A lone arginine stands among aspartates, glutamates and a few uncharged residues on one largely helical face of the target, a DUF86 domain-containing protein from a Chloroflexia bacterium. The binder facing it is a nanobody. No experiment stands behind the structures or binding outcomes described here; all are computed predictions.

Target sequence: MSDAGAAGRYIQDKVSGRTIDDYRRDEDLRLIVERKFEVIGESIVRIRDHDPVTVARITDFQKIIGLRNVLAHAYEDVAAEQMWATIQDSLPRLIAEVRDILADDEPEGP

Starting nanobody: QVQLQESGGGLVQAGGSLRLSCAASGTVYRVKTGGWYRQAPGKEREFVATILRSGSPKYADSVKGRFTISRDNAKNTVYLQMNSLKPEDTAVYYCAVLVRSYLNLRESRQYWGQGTQVTVSS

Computed backbone of the complex, before any changes:
Amino acid sequence: MSDAGAAGRYIQDKVSGRTIDDYRRDEDLRLIVERKFEVIGESIVRIRDHDPVTVARITDFQKIIGLRNVLAHAYEDVAAEQMWATIQDSLPRLIAEVRDILADDEPEGP
Amino acid sequence: QVQLQESGGGLVQAGGSLRLSCAASGTVYRVKTGGWYRQAPGKEREFVATILRSGSPKYADSVKGRFTISRDNAKNTVYLQMNSLKPEDTAVYYCAVLVRSYLNLRESRQYWGQGTQVTVSS
């Protein structure tokens, strides 16, 4: 779960102050963002498989996991628009939800 | 060994109430996230409610405003208060809890109850 939070914050930092047109024009930025969303999706899949009650804390987690299939089959312009919308509409909530899960799971040793 | 004891199900008329309990016992160091899923005949298991160790709840849209999840950490127990029950709430309800056991303090494991039948008659 911590790797999903770190990846999400990384994306948010990289797109700060940028527009959809900036994102469309910058292939290196798109590749980095797509890779970081793969990290997020992989983390969520592991938790879904082993800890369904925790994954239920993440709003629309199945849509987040499914995004990489959509990106793999979409034209580049469509993929950029869908990724940008996810960054704007869903990513801040995902980061907050992951933060809450991690804060609640702080170790309390003997 | 960790054991879950579920209770509180049964038959109730529409509009009625039931309270489910799920208590973890045995080598329990800590009960972490807990919740309920349900499965009606011929349907896939669906999420109902979850609660963090801190007490922060989340609910499926179909039960918001009618169901309340809560917990008593001193008793290692998670509760689901079900009000304004409808026939479509009829299902087997499965408690699920993430537990850190004294037998392995380095990892938590999710445990499932055997299921509790809830039947809501019209």

Numbering runs sequentially along each chain, and residues belong to the nanobody unless marked as the target's. Each design is built on and compared with the template, the best sequence so far, and its substitutions are carried forward only if it improves on that sequence.

The sequence containing K32→N/L98→K/Q110→V is predicted to bind far more tightly than the starting nanobody and becomes the template. In CDR3, L98 merely rests against target D51, whereas lysine adds a salt bridge to it and a hydrogen bond to target T54. V110 keeps contact with target D51 but gives up glutamine's reach to target P52 and V53. In CDR1, N32 trades a salt bridge with target D105 for a hydrogen bond. The new charge pair is a plausible source of the gain, although the three effects cannot be separated.

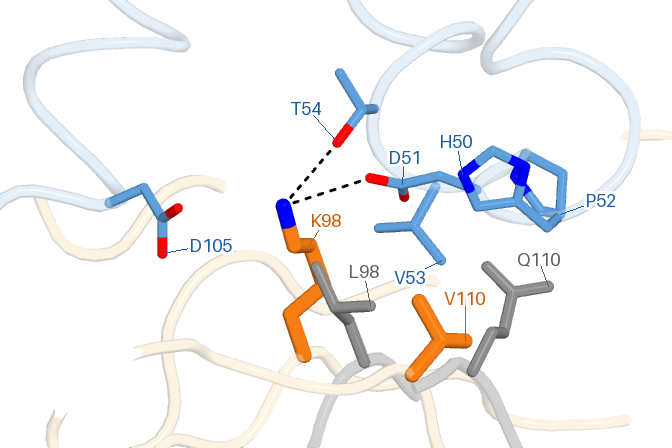
Q110→V and L98→K, with old side chains in gray, new ones in orange, and target residues including D51, V53 and T54 in blue. These views use one predicted model apiece and draw its polar contacts as dashes; only those that persist from model to model count as bonds in the text.

With N32→K/K98→F installed, the nanobody is expected to prove a far inferior binder. No reliable bound arrangement emerges, so only the template's contacts can guide an explanation. Phenylalanine can neither pair with target D51 nor donate a side-chain hydrogen bond to target T54, and restoring K32 evidently does not compensate.

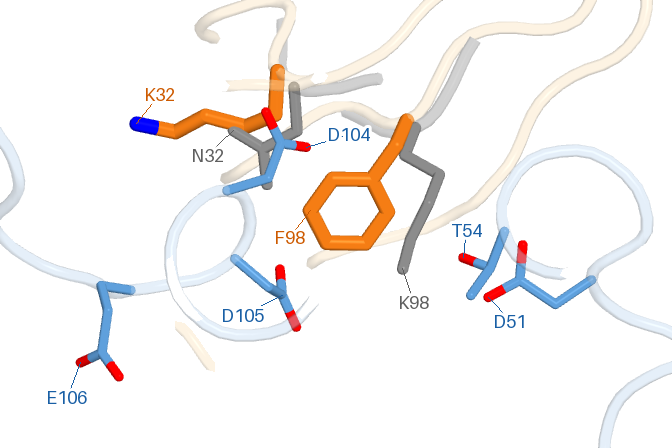
K98→F and N32→K laid onto the template's pose, near target D51, T54 and D105.

The I51→Q/K98→W variant is dropped, as it is predicted to bind far worse and cannot be placed with confidence. I51 in CDR2 only grazes target R57, though a polar replacement could disturb the nanobody's own packing. Tryptophan puts a bulky neutral ring where lysine complements target D51.

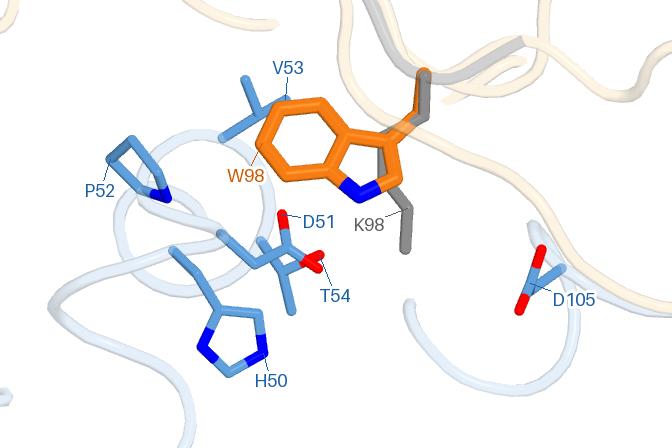
K98→W laid onto the template's pose, near target D51, V53 and T54.

The sequence containing T33→K/S108→L is modelled as binding far more loosely, with no dependable pose. In the template, T33 in CDR1 lies against target V53 and hydrogen-bonds to target D104, while S108 in CDR3 hydrogen-bonds to target D105. Both hydroxyls disappear, and lysine may be too long for its position despite the nearby acids.

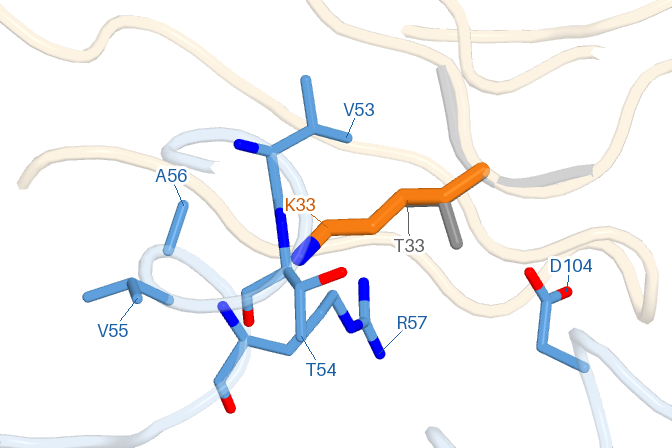
T33→K laid onto the template's pose, near target V53, R57 and D104.

With K98→L/S101→T/V110→L installed, the binder is predicted to be inferior. L98 packs against target D51 and V53 but forfeits the salt bridge and the hydrogen bond to target T54. L110 touches target P52 in place of target D51, and position 101 has no lasting contact in either form. Nonpolar packing appears to be a poor exchange for the charge pair.

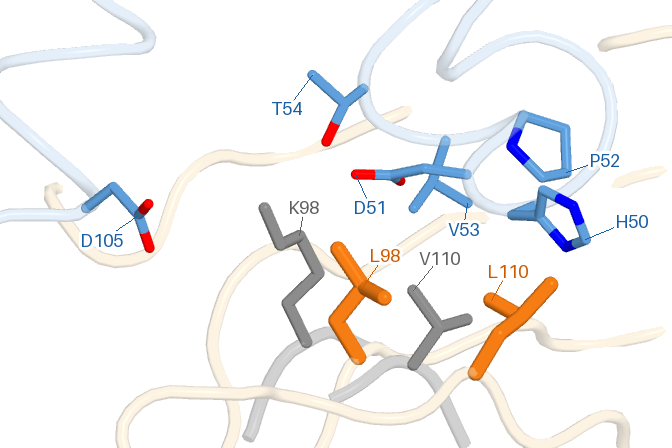
K98→L and V110→L beside target D51, P52, V53 and T54.

The L52→P/P57→Q/K98→Y variant is set aside, with far worse computed binding and an uncertain placement. In the template's CDR2, L52 lies across target R57, D100 and D104, while P57 scarcely meets target R57. Proline at 52 would shrink that surface and constrain the backbone, and tyrosine removes the positive charge facing target D51. Either could explain the loss.

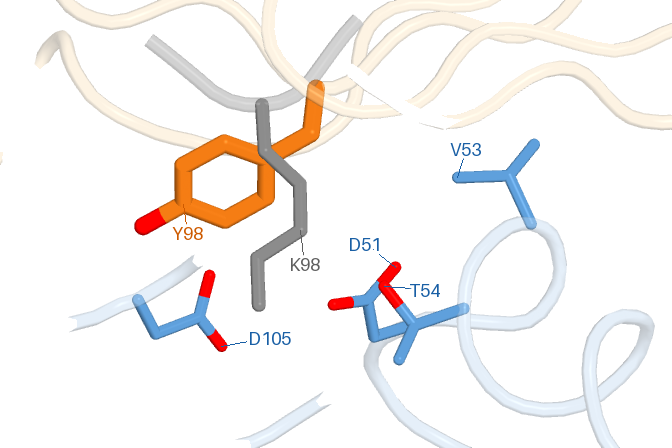
K98→Y beside target D51, V53, T54 and D105.

The sequence containing T50→W/R100→Y is expected to bind far more loosely, and it yields no trustworthy complex. T50 in CDR2 sits against target A56 and R57, with a backbone hydrogen bond to the latter, so there is probably little room for tryptophan. In CDR3, tyrosine cannot reproduce the salt bridge between R100 and target D105.

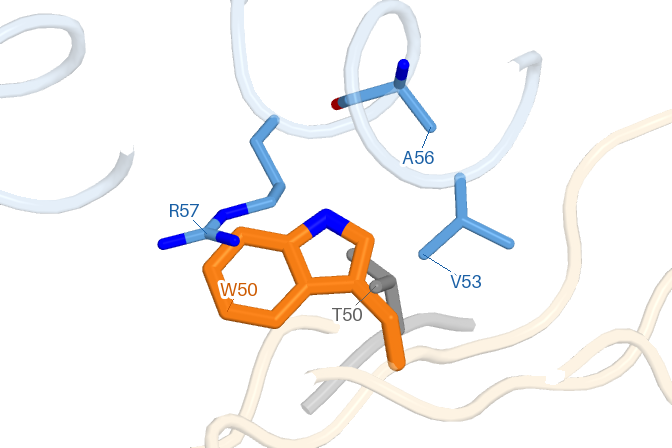
T50→W beside target V53, A56 and R57.

With S56→G/K98→N installed, the prediction is an inferior binder. Glycine in CDR2 keeps the backbone hydrogen bond to target R57 but loses the one made by serine's side chain. N98 still hydrogen-bonds to target D51, without a salt bridge. A neutral donor may therefore be insufficient at 98, although the missing hydroxyl could also contribute.

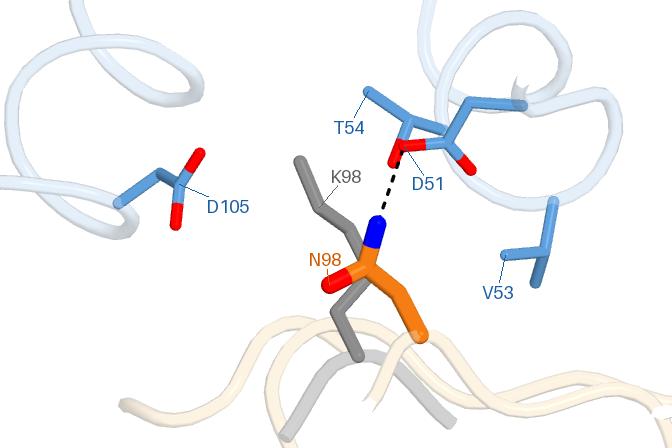
K98→N beside target D51, V53, T54 and D105.

The R30→M/P57→Q/V110→Q variant is discarded: its predicted binding is far worse and its pose unresolved. Methionine lacks the donor groups with which R30 in CDR1 can engage the backbone of target E106. The glutamines replace a rigid proline near target R57 and a compact valine against target D51, and the blame cannot be apportioned.

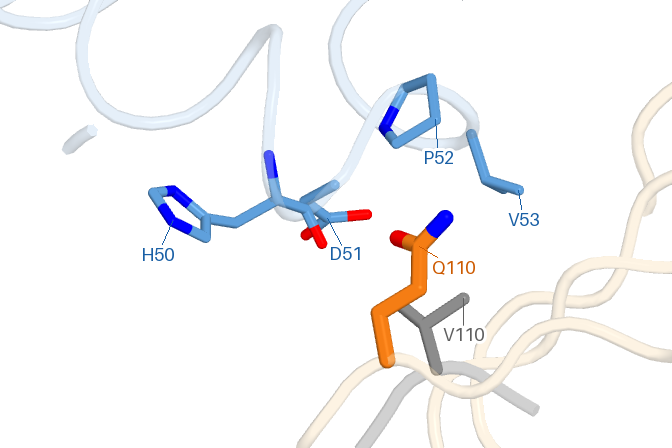
V110→Q beside target H50, D51, P52 and V53.

The sequence containing Y29→N/T33→I is predicted to bind more tightly and becomes the template. Isoleucine gives up threonine's side-chain hydrogen bond to target D104 but keeps the backbone one, and its packing extends beyond target V53 to target T54 and D104. Position 29, also in CDR1, loses only a glancing touch on target P107. Fuller packing at 33 thus seems the likelier cause.

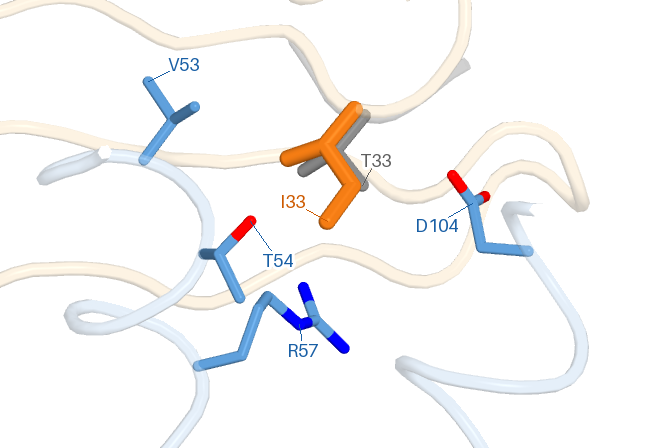
T33→I beside target V53, T54, R57 and D104.

With N32→Y/I33→T/V110→E installed, the nanobody is expected to be a far poorer binder. Y32 leans on target D105 without asparagine's hydrogen bond, and T33 retains only the contact with target V53. E110 gains packing and a hydrogen bond to the backbone of target V53, but brings a negative charge close to target D51. Repulsion and the weakened CDR1 contacts probably outweigh those additions.

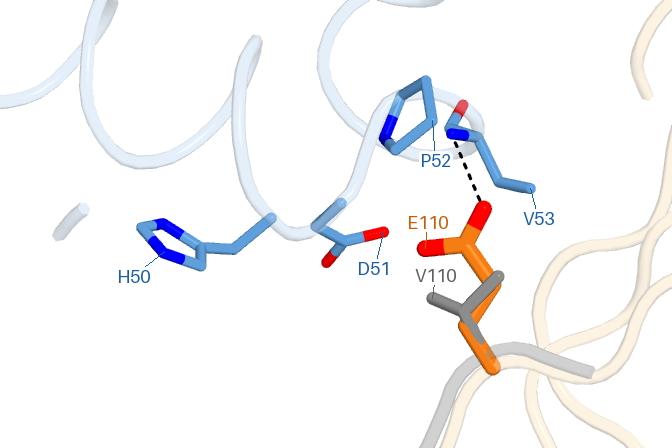
V110→E beside target H50, D51, P52 and V53.

The S56→Q/K58→W/V110→L variant is dropped, since it is modelled as binding worse. Q56 preserves the hydrogen bonding to target R57. W58 lies against target R57 and T59 but loses lysine's salt bridge to target E97. L110 again leaves target D51, and I33 loses its packing on target T54 and D104. Larger side chains seem unable to repay the lost charge pair and altered fit.

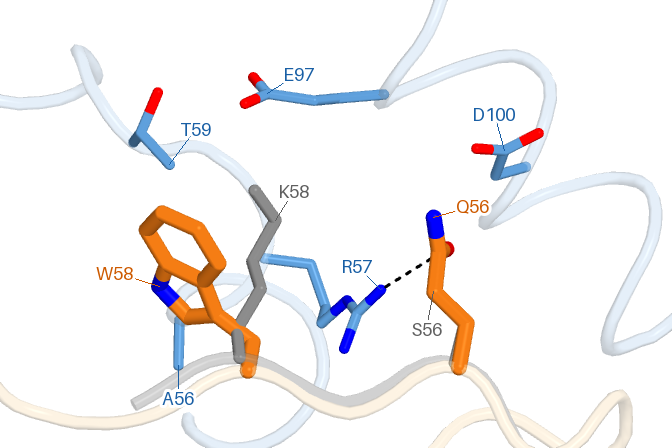
K58→W and S56→Q beside target R57, T59 and E97.

The sequence containing T50→I/K58→E/S108→H is computed to bind far more loosely, with no credible bound structure. Glutamate would face target E97 with a like charge. Isoleucine adds bulk against target R57, and histidine replaces the small serine that bonds to target D105, so all three substitutions are suspect.

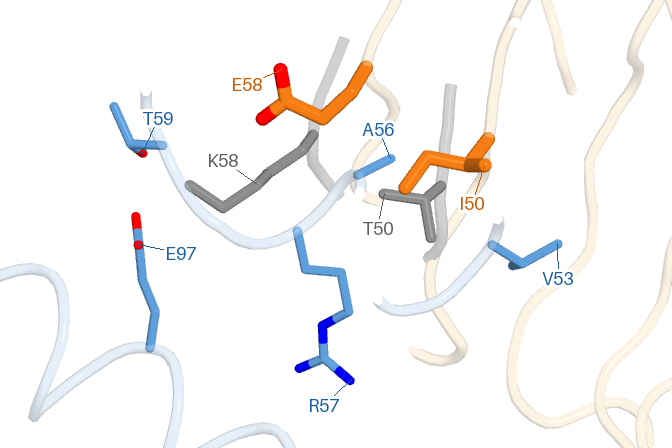
T50→I and K58→E beside target A56, R57 and E97.

With G35→A/T50→I installed, the binder is predicted to be far inferior, and its position on the target is uncertain. In the template, G35 in CDR1 just brushes target V53 and T50 rests on target R57. Both substitutions add only a little volume, which suggests a tight fit here, either against the target or within the nanobody.

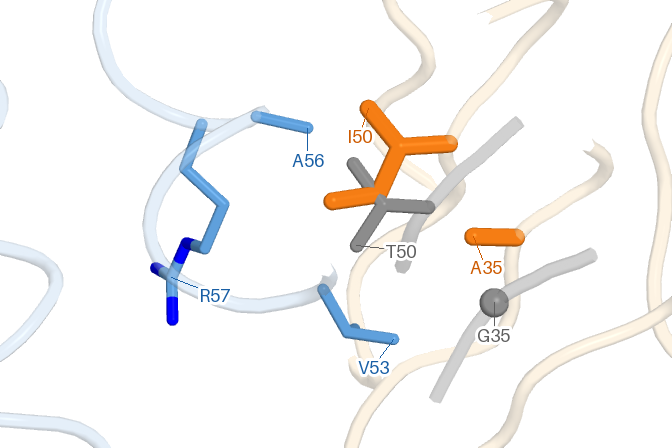
T50→I and G35→A beside target V53, A56 and R57.

The I33→L/I51→L/L52→A variant is rejected, with far worse predicted binding and no reliable pose. Alanine would remove much of the surface that L52 presents to target R57, D100 and D104. The leucines keep isoleucine's size but move its branch point, which at 33 may spoil the fit against target V53 and T54.

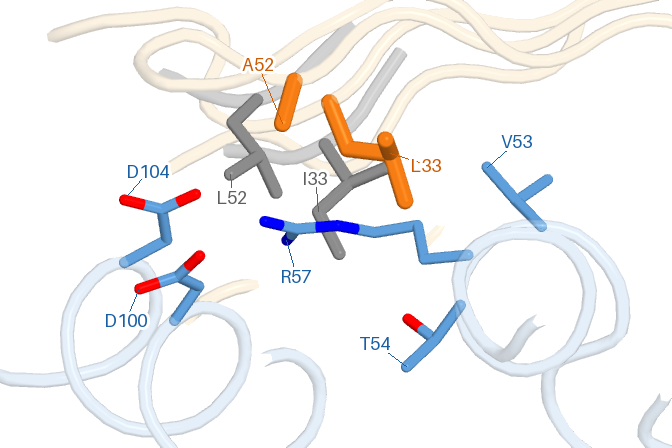
I33→L and L52→A beside target V53, T54, R57, D100 and D104.

The sequence containing N29→Y/P57→D/V99→A is predicted to bind more tightly and becomes the template. The restored Y29 now hydrogen-bonds to the backbone of target E108, and R53 gains contacts with target E106 and E108, although I33 lets go of target D104. D57 hardly touches target R57 but may attract it at a distance. Position 99 in CDR3 makes no steady contact before or after, so the contacts do not explain any part it plays.

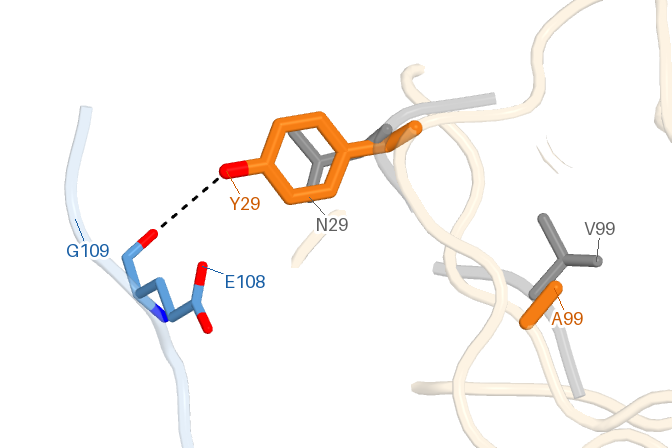
N29→Y and V99→A, shown with target E108 and G109.

This design is the best overall and is predicted to bind far more tightly than the start. It carries K32→N/T33→I/P57→D/L98→K/V99→A/Q110→V.

Final nanobody: QVQLQESGGGLVQAGGSLRLSCAASGTVYRVNIGGWYRQAPGKEREFVATILRSGSDKYADSVKGRFTISRDNAKNTVYLQMNSLKPEDTAVYYCAVKARSYLNLRESRVYWGQGTQVTVSS

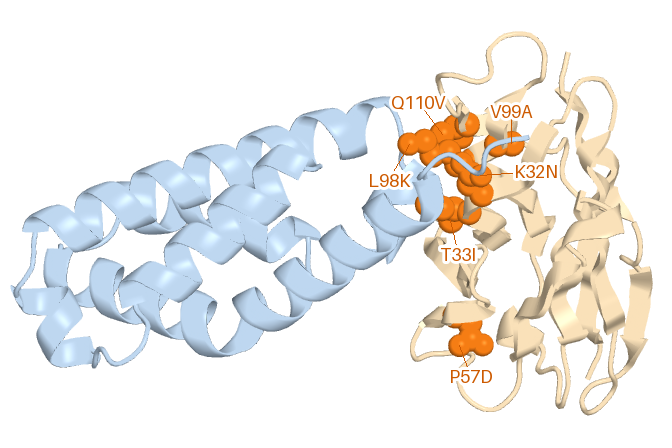
The whole final complex, with the target in pale blue, the nanobody in pale orange, and side chains that differ from the start as orange spheres.

The predictions favor a binder that meets this target's acids with well-placed positive charges: K98 at target D51, K58 at target E97, R100 at target D105 and R53 at target E108. Support is broadest for K98, since every design that replaces it fares worse, although no substitution is tested alone. Small polar side chains suit 32 and 108, facing target D105, and 56, facing target R57. Y29 and R30 supply hydrogen bonds to the backbone of the target's terminal loop.

Between these polar contacts, the predictions favor closely fitted side chains of modest size: I33 against target V53 and T54, T50 and L52 around target R57, and V110 beside target D51 and V53, with the framework's F47 covering target A56. They disfavor neutral residues at 98, especially aromatic ones, acids at 58 or 110, added bulk at 50 or 108, and loss of the leucine at 52.